Researcher: How does a small helical protein hold on to a surface crowded with arginine and lysine, with only scattered hydrophobic side chains? The site belongs to a PD-(D/E)XK endonuclease-like domain-containing protein from a viral metagenome.

The target sequence is: MPNDQPHTIYRDKDGVRLVSVTTYIHILGSGGIVHWAWQQGVAGLDYRKVRDMYGDIGTVSHYLAFCKLTGTEPDLSGYEESILLATERPMVKFDEWLSGKKLEPVLLEEPMVSEKYRFGGTPDYYGLVDGVKTLLDFKTSNAVHQDYLYQVAAYGKLLEEHGHQVDDYRIIRFGRDEGDELEDYPCGDLTKHWDVFLSCQRIYNLQKEIRQDGKKRLVE

The starting 90-residue minibinder is: GKKLTEEQLYRILSDRTMEAAAKAFQEVDEAGGTEEELEEAAQKVVKAAVDILDKNIKSDMFFYFAEQALDDRVFAYLEKFLKERRKRKQ

In silico complex, binder last:
Amino acid sequence: MPNDQPHTIYRDKDGVRLVSVTTYIHILGSGGIVHWAWQQGVAGLDYRKVRDMYGDIGTVSHYLAFCKLTGTEPDLSGYEESILLATERPMVKFDEWLSGKKLEPVLLEEPMVSEKYRFGGTPDYYGLVDGVKTLLDFKTSNAVHQDYLYQVAAYGKLLEEHGHQVDDYRIIRFGRDEGDELEDYPCGDLTKHWDVFLSCQRIYNLQKEIRQDGKKRLVE
Amino acid sequence: GKKLTEEQLYRILSDRTMEAAAKAFQEVDEAGGTEEELEEAAQKVVKAAVDILDKNIKSDMFFYFAEQALDDRVFAYLEKFLKERRKRKQ
Repeated sequence: MPNDQPHTIYRDKDGVRLVSVTTYIHILGSGGIVHWAWQQGVAGLDYRKVRDMYGDIGTVSHYLAFCKLTGTEPDLSGYEESILLATERPMVKFDEWLSGKKLEPVLLEEPMVSEKYRFGGTPDYYGLVDGVKTLLDFKTSNAVHQDYLYQVAAYGKLLEEHGHQVDDYRIIRFGRDEGDELEDYPCGDLTKHWDVFLSCQRIYNLQKEIRQDGKKRLVE
Repeated sequence: GKKLTEEQLYRILSDRTMEAAAKAFQEVDEAGGTEEELEEAAQKVVKAAVDILDKNIKSDMFFYFAEQALDDRVFAYLEKFLKERRKRKQ
């Protein structure tokens, strides 16, 4: 099924399960989701159904972009017509962006783990973009959110740990709303964003330790 | 047969884990075990359940949510069990 994308379990060399980039970053919460949910409620919409629909559009758009990058014919038989129609405009914009670029992929959706830093992740694209060693991350959202930059920073560290030089970091954002444009966003210097990721990881791990310590206090 | 969702698998596993915990705690208590032995039983029950999650849950965020929720549920039950046991020993 085209809409049933594989989930990756990340394990170190000893088979120990590692936490993913996105799970660590989730510790920052979804402050924008609360405001967004309020806006949907004011409009008389169930935010859960709207959220699910955008998730499906994002899944299909990502799948179609991957198919184009690999030269693979997409199988759309499992998707609702309304979802397929909603992806048409983003994909026209992606085609326009792609036609102006020379992409030479090295890694496409390859799961990776950091033994050094103890996390896992799957960068969307690493390879040459017009001759430049580039990490691309594809998003289907109405804006480039700060947590996307934390994610890209962590993916860069995964690539470097595996011997890949990264000279450019870009987010390719497919606009999902009418009138929205494709955005080719240069991430810039991600040094502080990497520090934010590490802070998320530390908070996550400390919270787990504190919970375990509290359970030990049950016994006299 | 029908393929269970990860959420459906978690719900079934959670209930089965609580049944295992109840049996394990009663067995330790009937044997005159210490509170440390009861806690060890709780940890073993949680570990067995988490091993099943690890083999069957691919969603990273759901796996860690489920792991934490199972641990919390079993240890909440342990707390209740210890309080009742202490009352019987007054």

Modeller: Each binder position needs its own balance of charge pairing, hydrogen bonding and packing. All structures and outcomes here are computed predictions, untested by experiment.

Researcher: The starting sequence is our working design. In the first trial, is complex formation favoured or disfavoured by F75R?

Modeller: Strongly disfavoured, in the prediction. F75, in the binder's third helix, rests against the target's K215 and L218. Arginine would put a positive charge beside that lysine, a plausible cause, but the variant has no reliable placement to inspect. We keep F75.

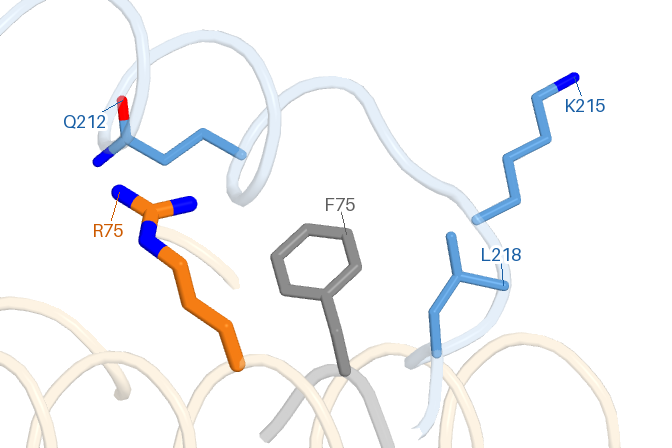
F75R near target Q212, K215 and L218, with the old side chain gray, the new one orange and target residues blue. Each close-up shows one of several predicted models, with close polar atoms joined by dashes; the text counts only contacts that most of the models share.

Researcher: Say whether I57N, F75E and L82V together hurt or help binding.

Modeller: They are predicted to hurt badly, so none stays. The binder's loop residue I57 hydrogen-bonds through its backbone to target R17, while F75 and L82 in helix 3 cover target L218. Losing that cover may matter, but the new complex is too uncertain to single out an edit.

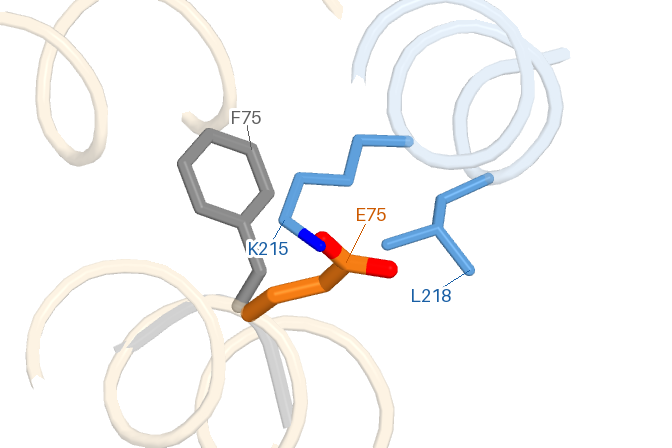
F75E by target K215 and L218, with the variant laid onto the earlier design's pose.

Researcher: Would one anticipate R86Y binding less well than the working design?

Modeller: Yes, much weaker binding is anticipated. R86, late in the binder's helix 3, forms a salt bridge with target E220 and hydrogen-bonds to the backbone of L218. Tyrosine cannot supply that charge, which may be why no dependable arrangement emerges. R86 remains.

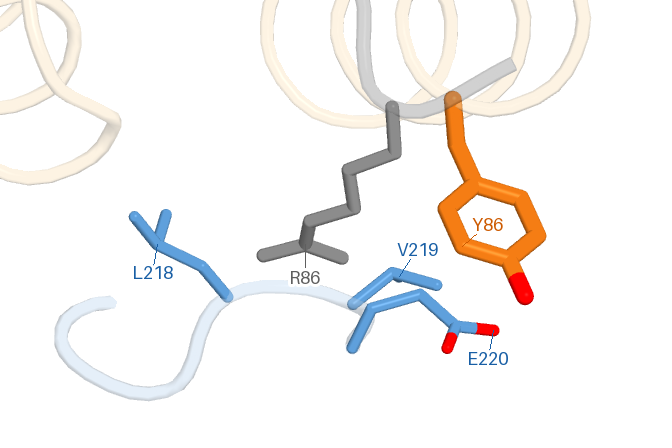
R86Y beside target L218, V219 and E220.

Researcher: True or false: Y64Q would boost affinity.

Modeller: True, predicted affinity goes up. The tyrosine in helix 3 lies against the target's R17 and V19, whereas glutamine packs against T23 and hydrogen-bonds to Y204. The binder's D60 also gains a salt bridge with R17, so removing the ring may free that arginine to pair. Y64Q joins the working design.

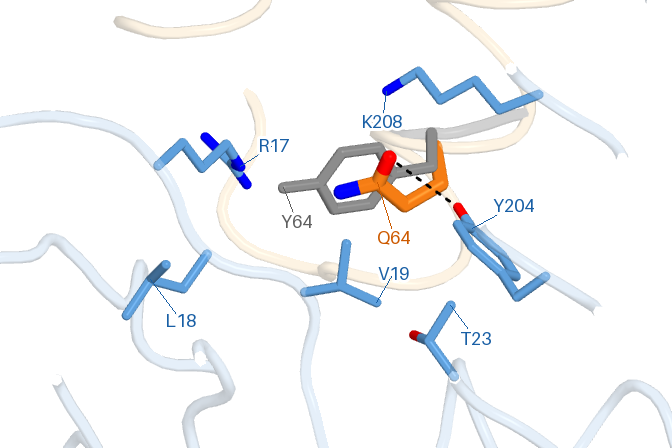
Y64Q among target R17, V19, T23 and Y204.

Researcher: What happens to binding with E39L?

Modeller: It is predicted to rise, and we carry L39 forward. Both side chains touch target V219 from the binder's helix 2, but leucine is probably a better neighbour for valine than a charged glutamate is. Elsewhere, binder D71 gains a hydrogen bond to target Q212, while binder M61 loses a backbone bond to target T23.

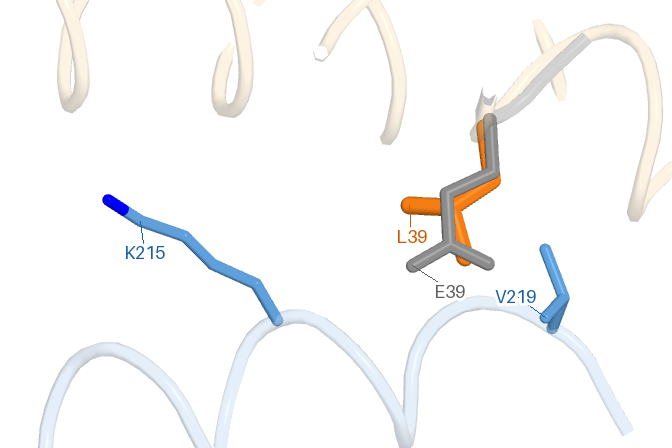
E39L next to target K215 and V219.

Researcher: Would the binder do better or worse after D54E, E67R and E79R?

Modeller: Far worse, the predictions say, with no trustworthy complex, so all are dropped. D54 in helix 2 pairs with the target's R11 and R17. In helix 3, E67 pairs with target K208 and E79 touches L218. Reversing the charge opposite K208 is a reasonable suspect, though the effects cannot be separated.

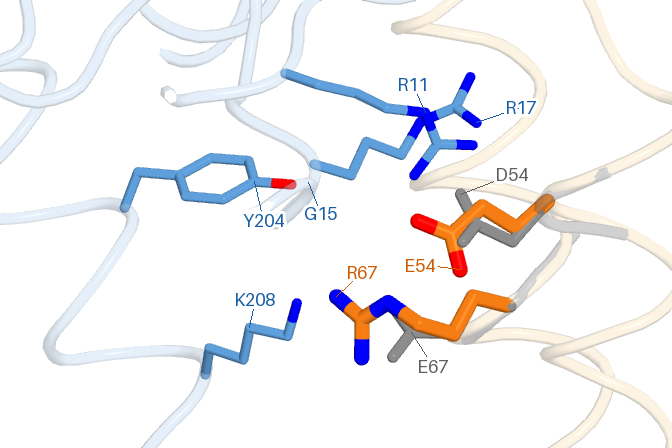
D54E and E67R near target R11, R17 and K208, with the variant overlaid on the earlier design's pose.

Researcher: Does F63M favour or disfavour the complex?

Modeller: It disfavours the modelled complex. Methionine still leans on target R17 from helix 3, as phenylalanine does, but binder D54 loses its salt bridge to that arginine. A flat ring may hold R17 in position better than a flexible chain can. F63 stays.

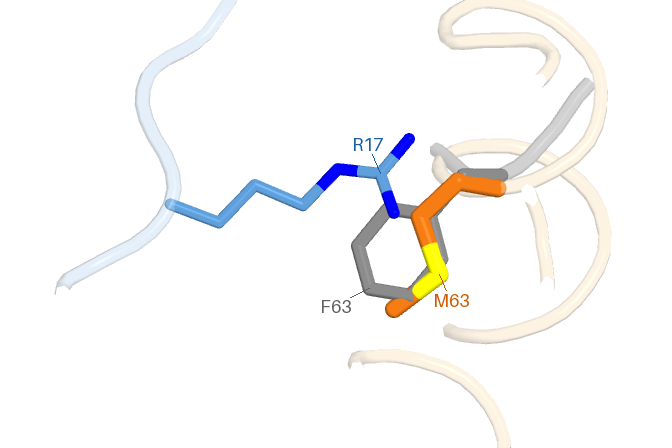
F63M against target R17.

Researcher: Does S59N help or hurt?

Modeller: It helps predicted binding and enters the working design. Serine, in the loop before helix 3, only grazes target R17. The longer asparagine reaches target H7, packing against it and forming a hydrogen bond, and binder M61 recovers its backbone bond to T23. The extra reach seems to put this loop position to use.

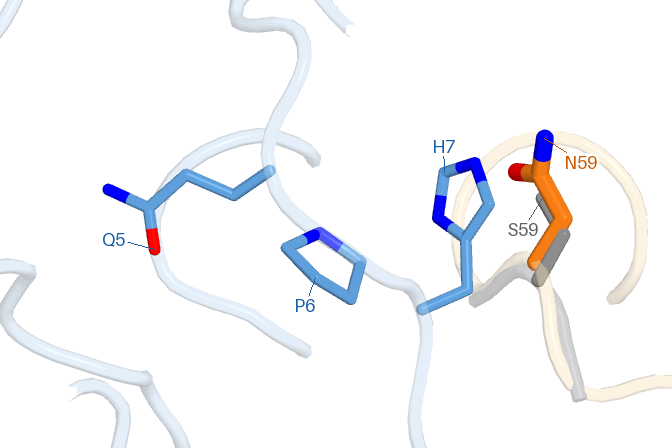
S59N near target Q5, P6 and H7.

Researcher: Should we anticipate weaker binding from E36Q, L53M and F75H together?

Modeller: No, better binding is anticipated, and all three are adopted. In helix 2, positions 36 and 53 merely brush the target's V219 and R17 respectively, before and after. H75 packs against K215 and L218 as phenylalanine does, and the binder's E35 and R86 gain polar contacts with target E220. No single edit can take the credit, and these contacts do not clearly explain the gain.

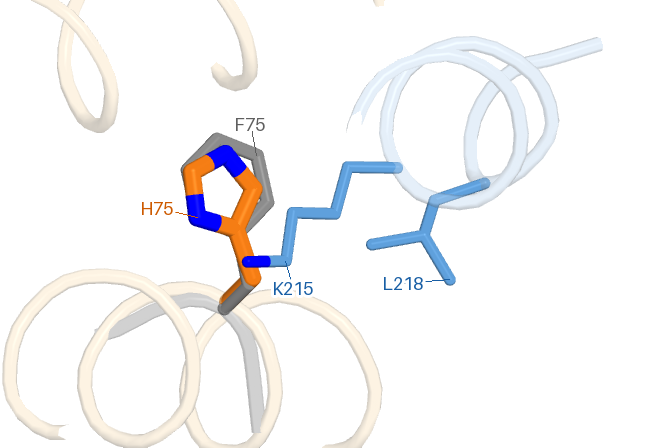
F75H beside target K215 and L218.

Researcher: True or false: E67W would raise affinity.

Modeller: False; predicted affinity falls steeply, and the binder has no convincing position on the target. Tryptophan replaces the helix 3 glutamate that pairs with target K208. Lost charge, added bulk or both could be responsible. We retain E67.

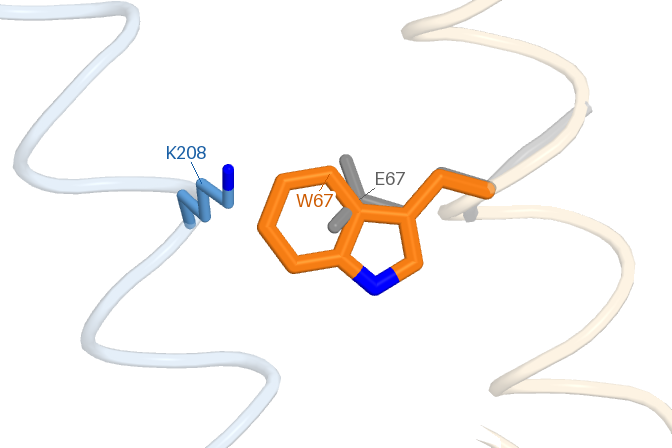
E67W near target K208, with the variant superposed on the earlier design's pose.

Researcher: What becomes of binding with E35V, E67D and Q68E?

Modeller: It likely goes down in the model, so we discard them. V35 in helix 2 still touches target V219 but lacks glutamate's hydrogen bond to the E220 backbone. In helix 3, the shorter D67 hardly reaches target K208, while position 68 goes from packing against R211 to a salt bridge with it. Binder R86 also loses its bonds to L218 and E220. The losses apparently outweigh the new pairing.

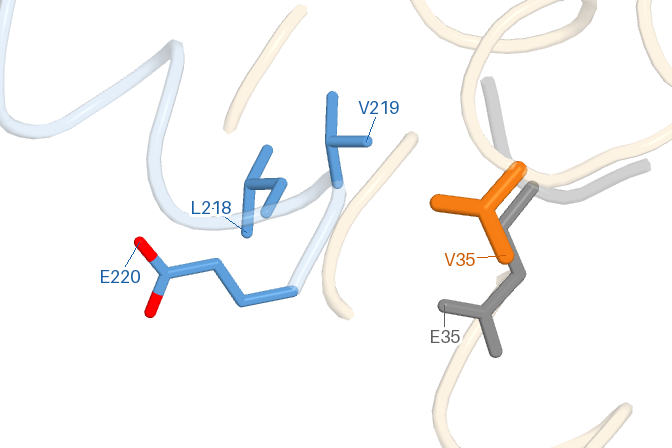
E35V alongside target L218, V219 and E220.

Researcher: Is binding better or worse after F63S?

Modeller: Much worse, as predicted, so the ring stays. Serine hydrogen-bonds to target R17 instead of packing against it, and binder E67 now pairs with that arginine. However, binder D54 loses its backbone hydrogen bonds to R11 and R17, and I57 loses its own to R17. As with methionine, removing the ring seems to unsettle the surrounding network.

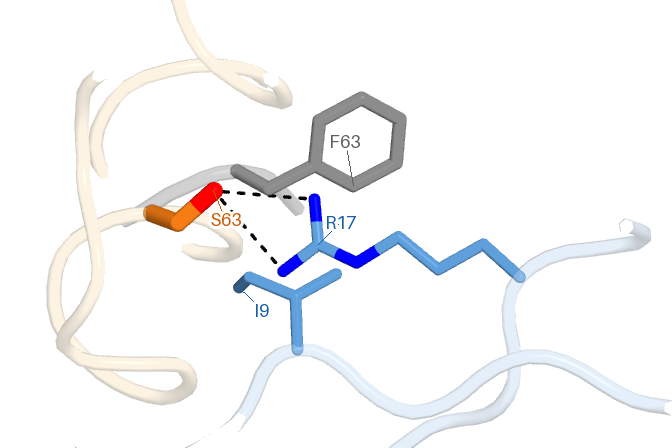
F63S near target I9 and R17.

Researcher: Is complex formation favoured by M61E?

Modeller: It is predicted to be about unchanged. Early in helix 3, glutamate preserves methionine's backbone bond to target T23 and its packing against H26, and adds a hydrogen bond to H26. The cost of taking a carboxylate out of water may cancel that gain. The working design keeps M61.

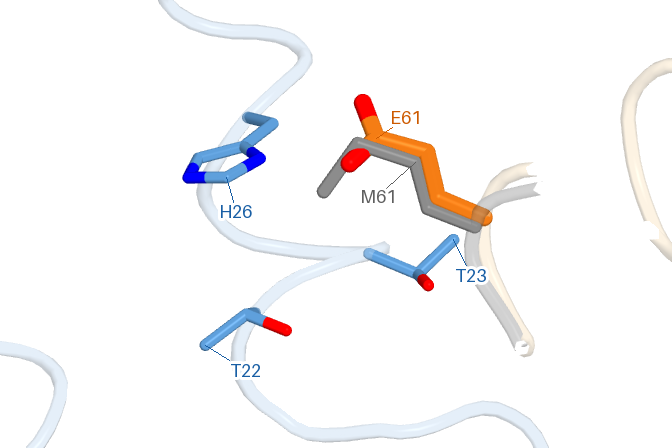
M61E by target T22, T23 and H26.

Researcher: Say whether D54L hurts or helps.

Modeller: It hurts predicted binding severely and is set aside. At the end of helix 2, aspartate holds the target's R11 and R17 through salt bridges and backbone hydrogen bonds. Leucine only skims them and I9, and binder I57 loses its bond to R17 too. These arginines appear to need an acidic partner here.

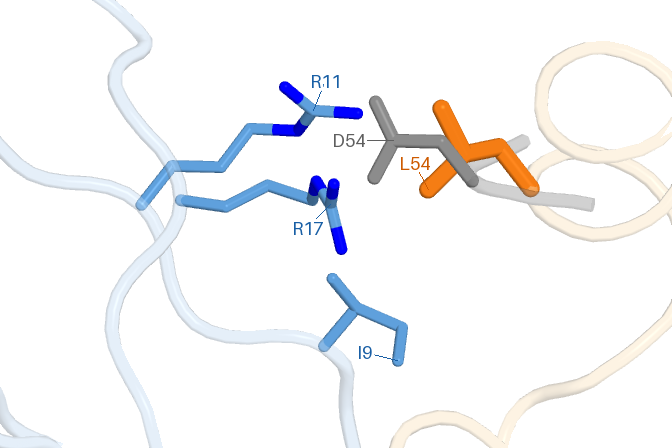
D54L facing target I9, R11 and R17.

Researcher: Would one expect F63H, E67Q and L82I to bind less well?

Modeller: Yes, far weaker binding is expected, and none is kept. These helix 3 edits alter the ring on target R17, neutralise the partner of K208 and reshape the side chain against L218. Each looks conservative, but with no credible complex, we cannot tell which matters.

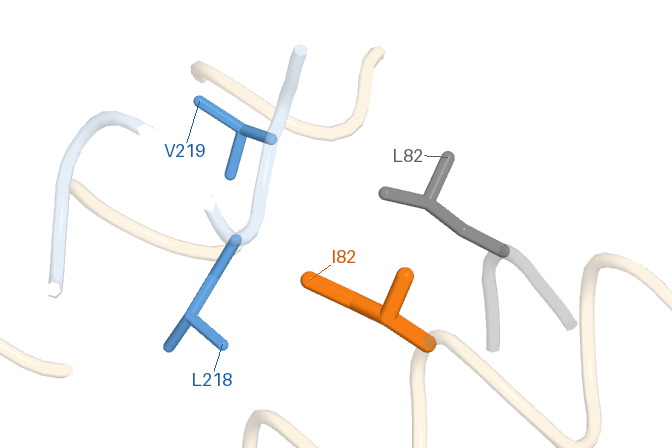
L82I near target L218 and V219.

Researcher: True or false: Q8E, L39Y and N59D would boost affinity.

Modeller: False; predicted affinity stays roughly level, so the working design stands. Position 8, in the binder's helix 1, has no lasting target contact either way. D59 rests on target H7, as N59 does, the earlier hydrogen bond being already absent. Y39 extends the packing from target V219 to K215 and K216, but binder E35 and R86 lose polar contacts with E220, perhaps offsetting that.

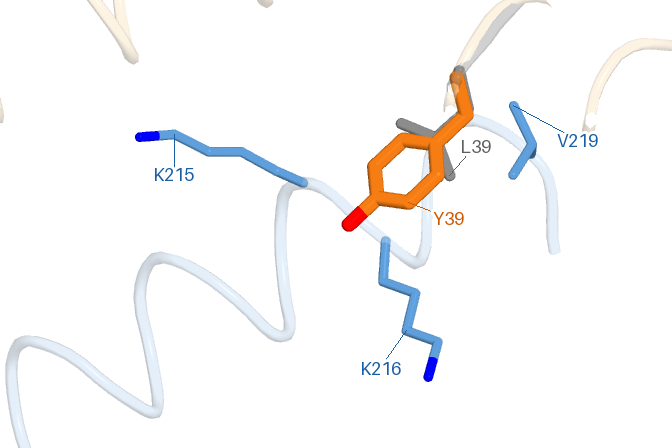
L39Y against target K215, K216 and V219.

Researcher: Which design comes out best overall?

Modeller: The working design carrying E36Q, E39L, L53M, S59N, Y64Q and F75H. It is predicted to bind far better than the start, with a confidently modelled interface.

Its sequence is: GKKLTEEQLYRILSDRTMEAAAKAFQEVDEAGGTEQELLEAAQKVVKAAVDIMDKNIKNDMFFQFAEQALDDRVHAYLEKFLKERRKRKQ

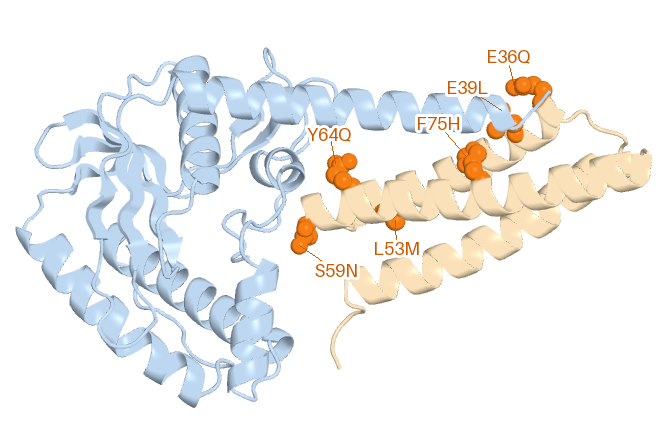
The whole final complex, with the target pale blue, the binder pale orange and side chains that differ from the start as orange spheres.

Researcher: So what does this target want from a binder?

Modeller: The predictions favour acids that reach its basic residues: binder D54 for target R11 and R17, D60 for R17, E67 for K208, and D71 and D72 for K215 and R211, although positions 60, 71 and 72 are never varied. Conversely, binder R86 suits target E220.

They also favour phenylalanine at binder position 63 against target R17, glutamine at 64 for Y204, asparagine at 59 beside H7, and leucine at 39 on V219. A ring at 75 and leucine at 82 cover target L218, with histidine at 75 supported only in combination. Position 61 accepts methionine or glutamate.

The predictions argue against removing the charges at 54, 67 or 86, losing the ring at 63, or placing arginine at 75. A new hydrogen bond or salt bridge seems a poor trade when it disrupts the pairings already there.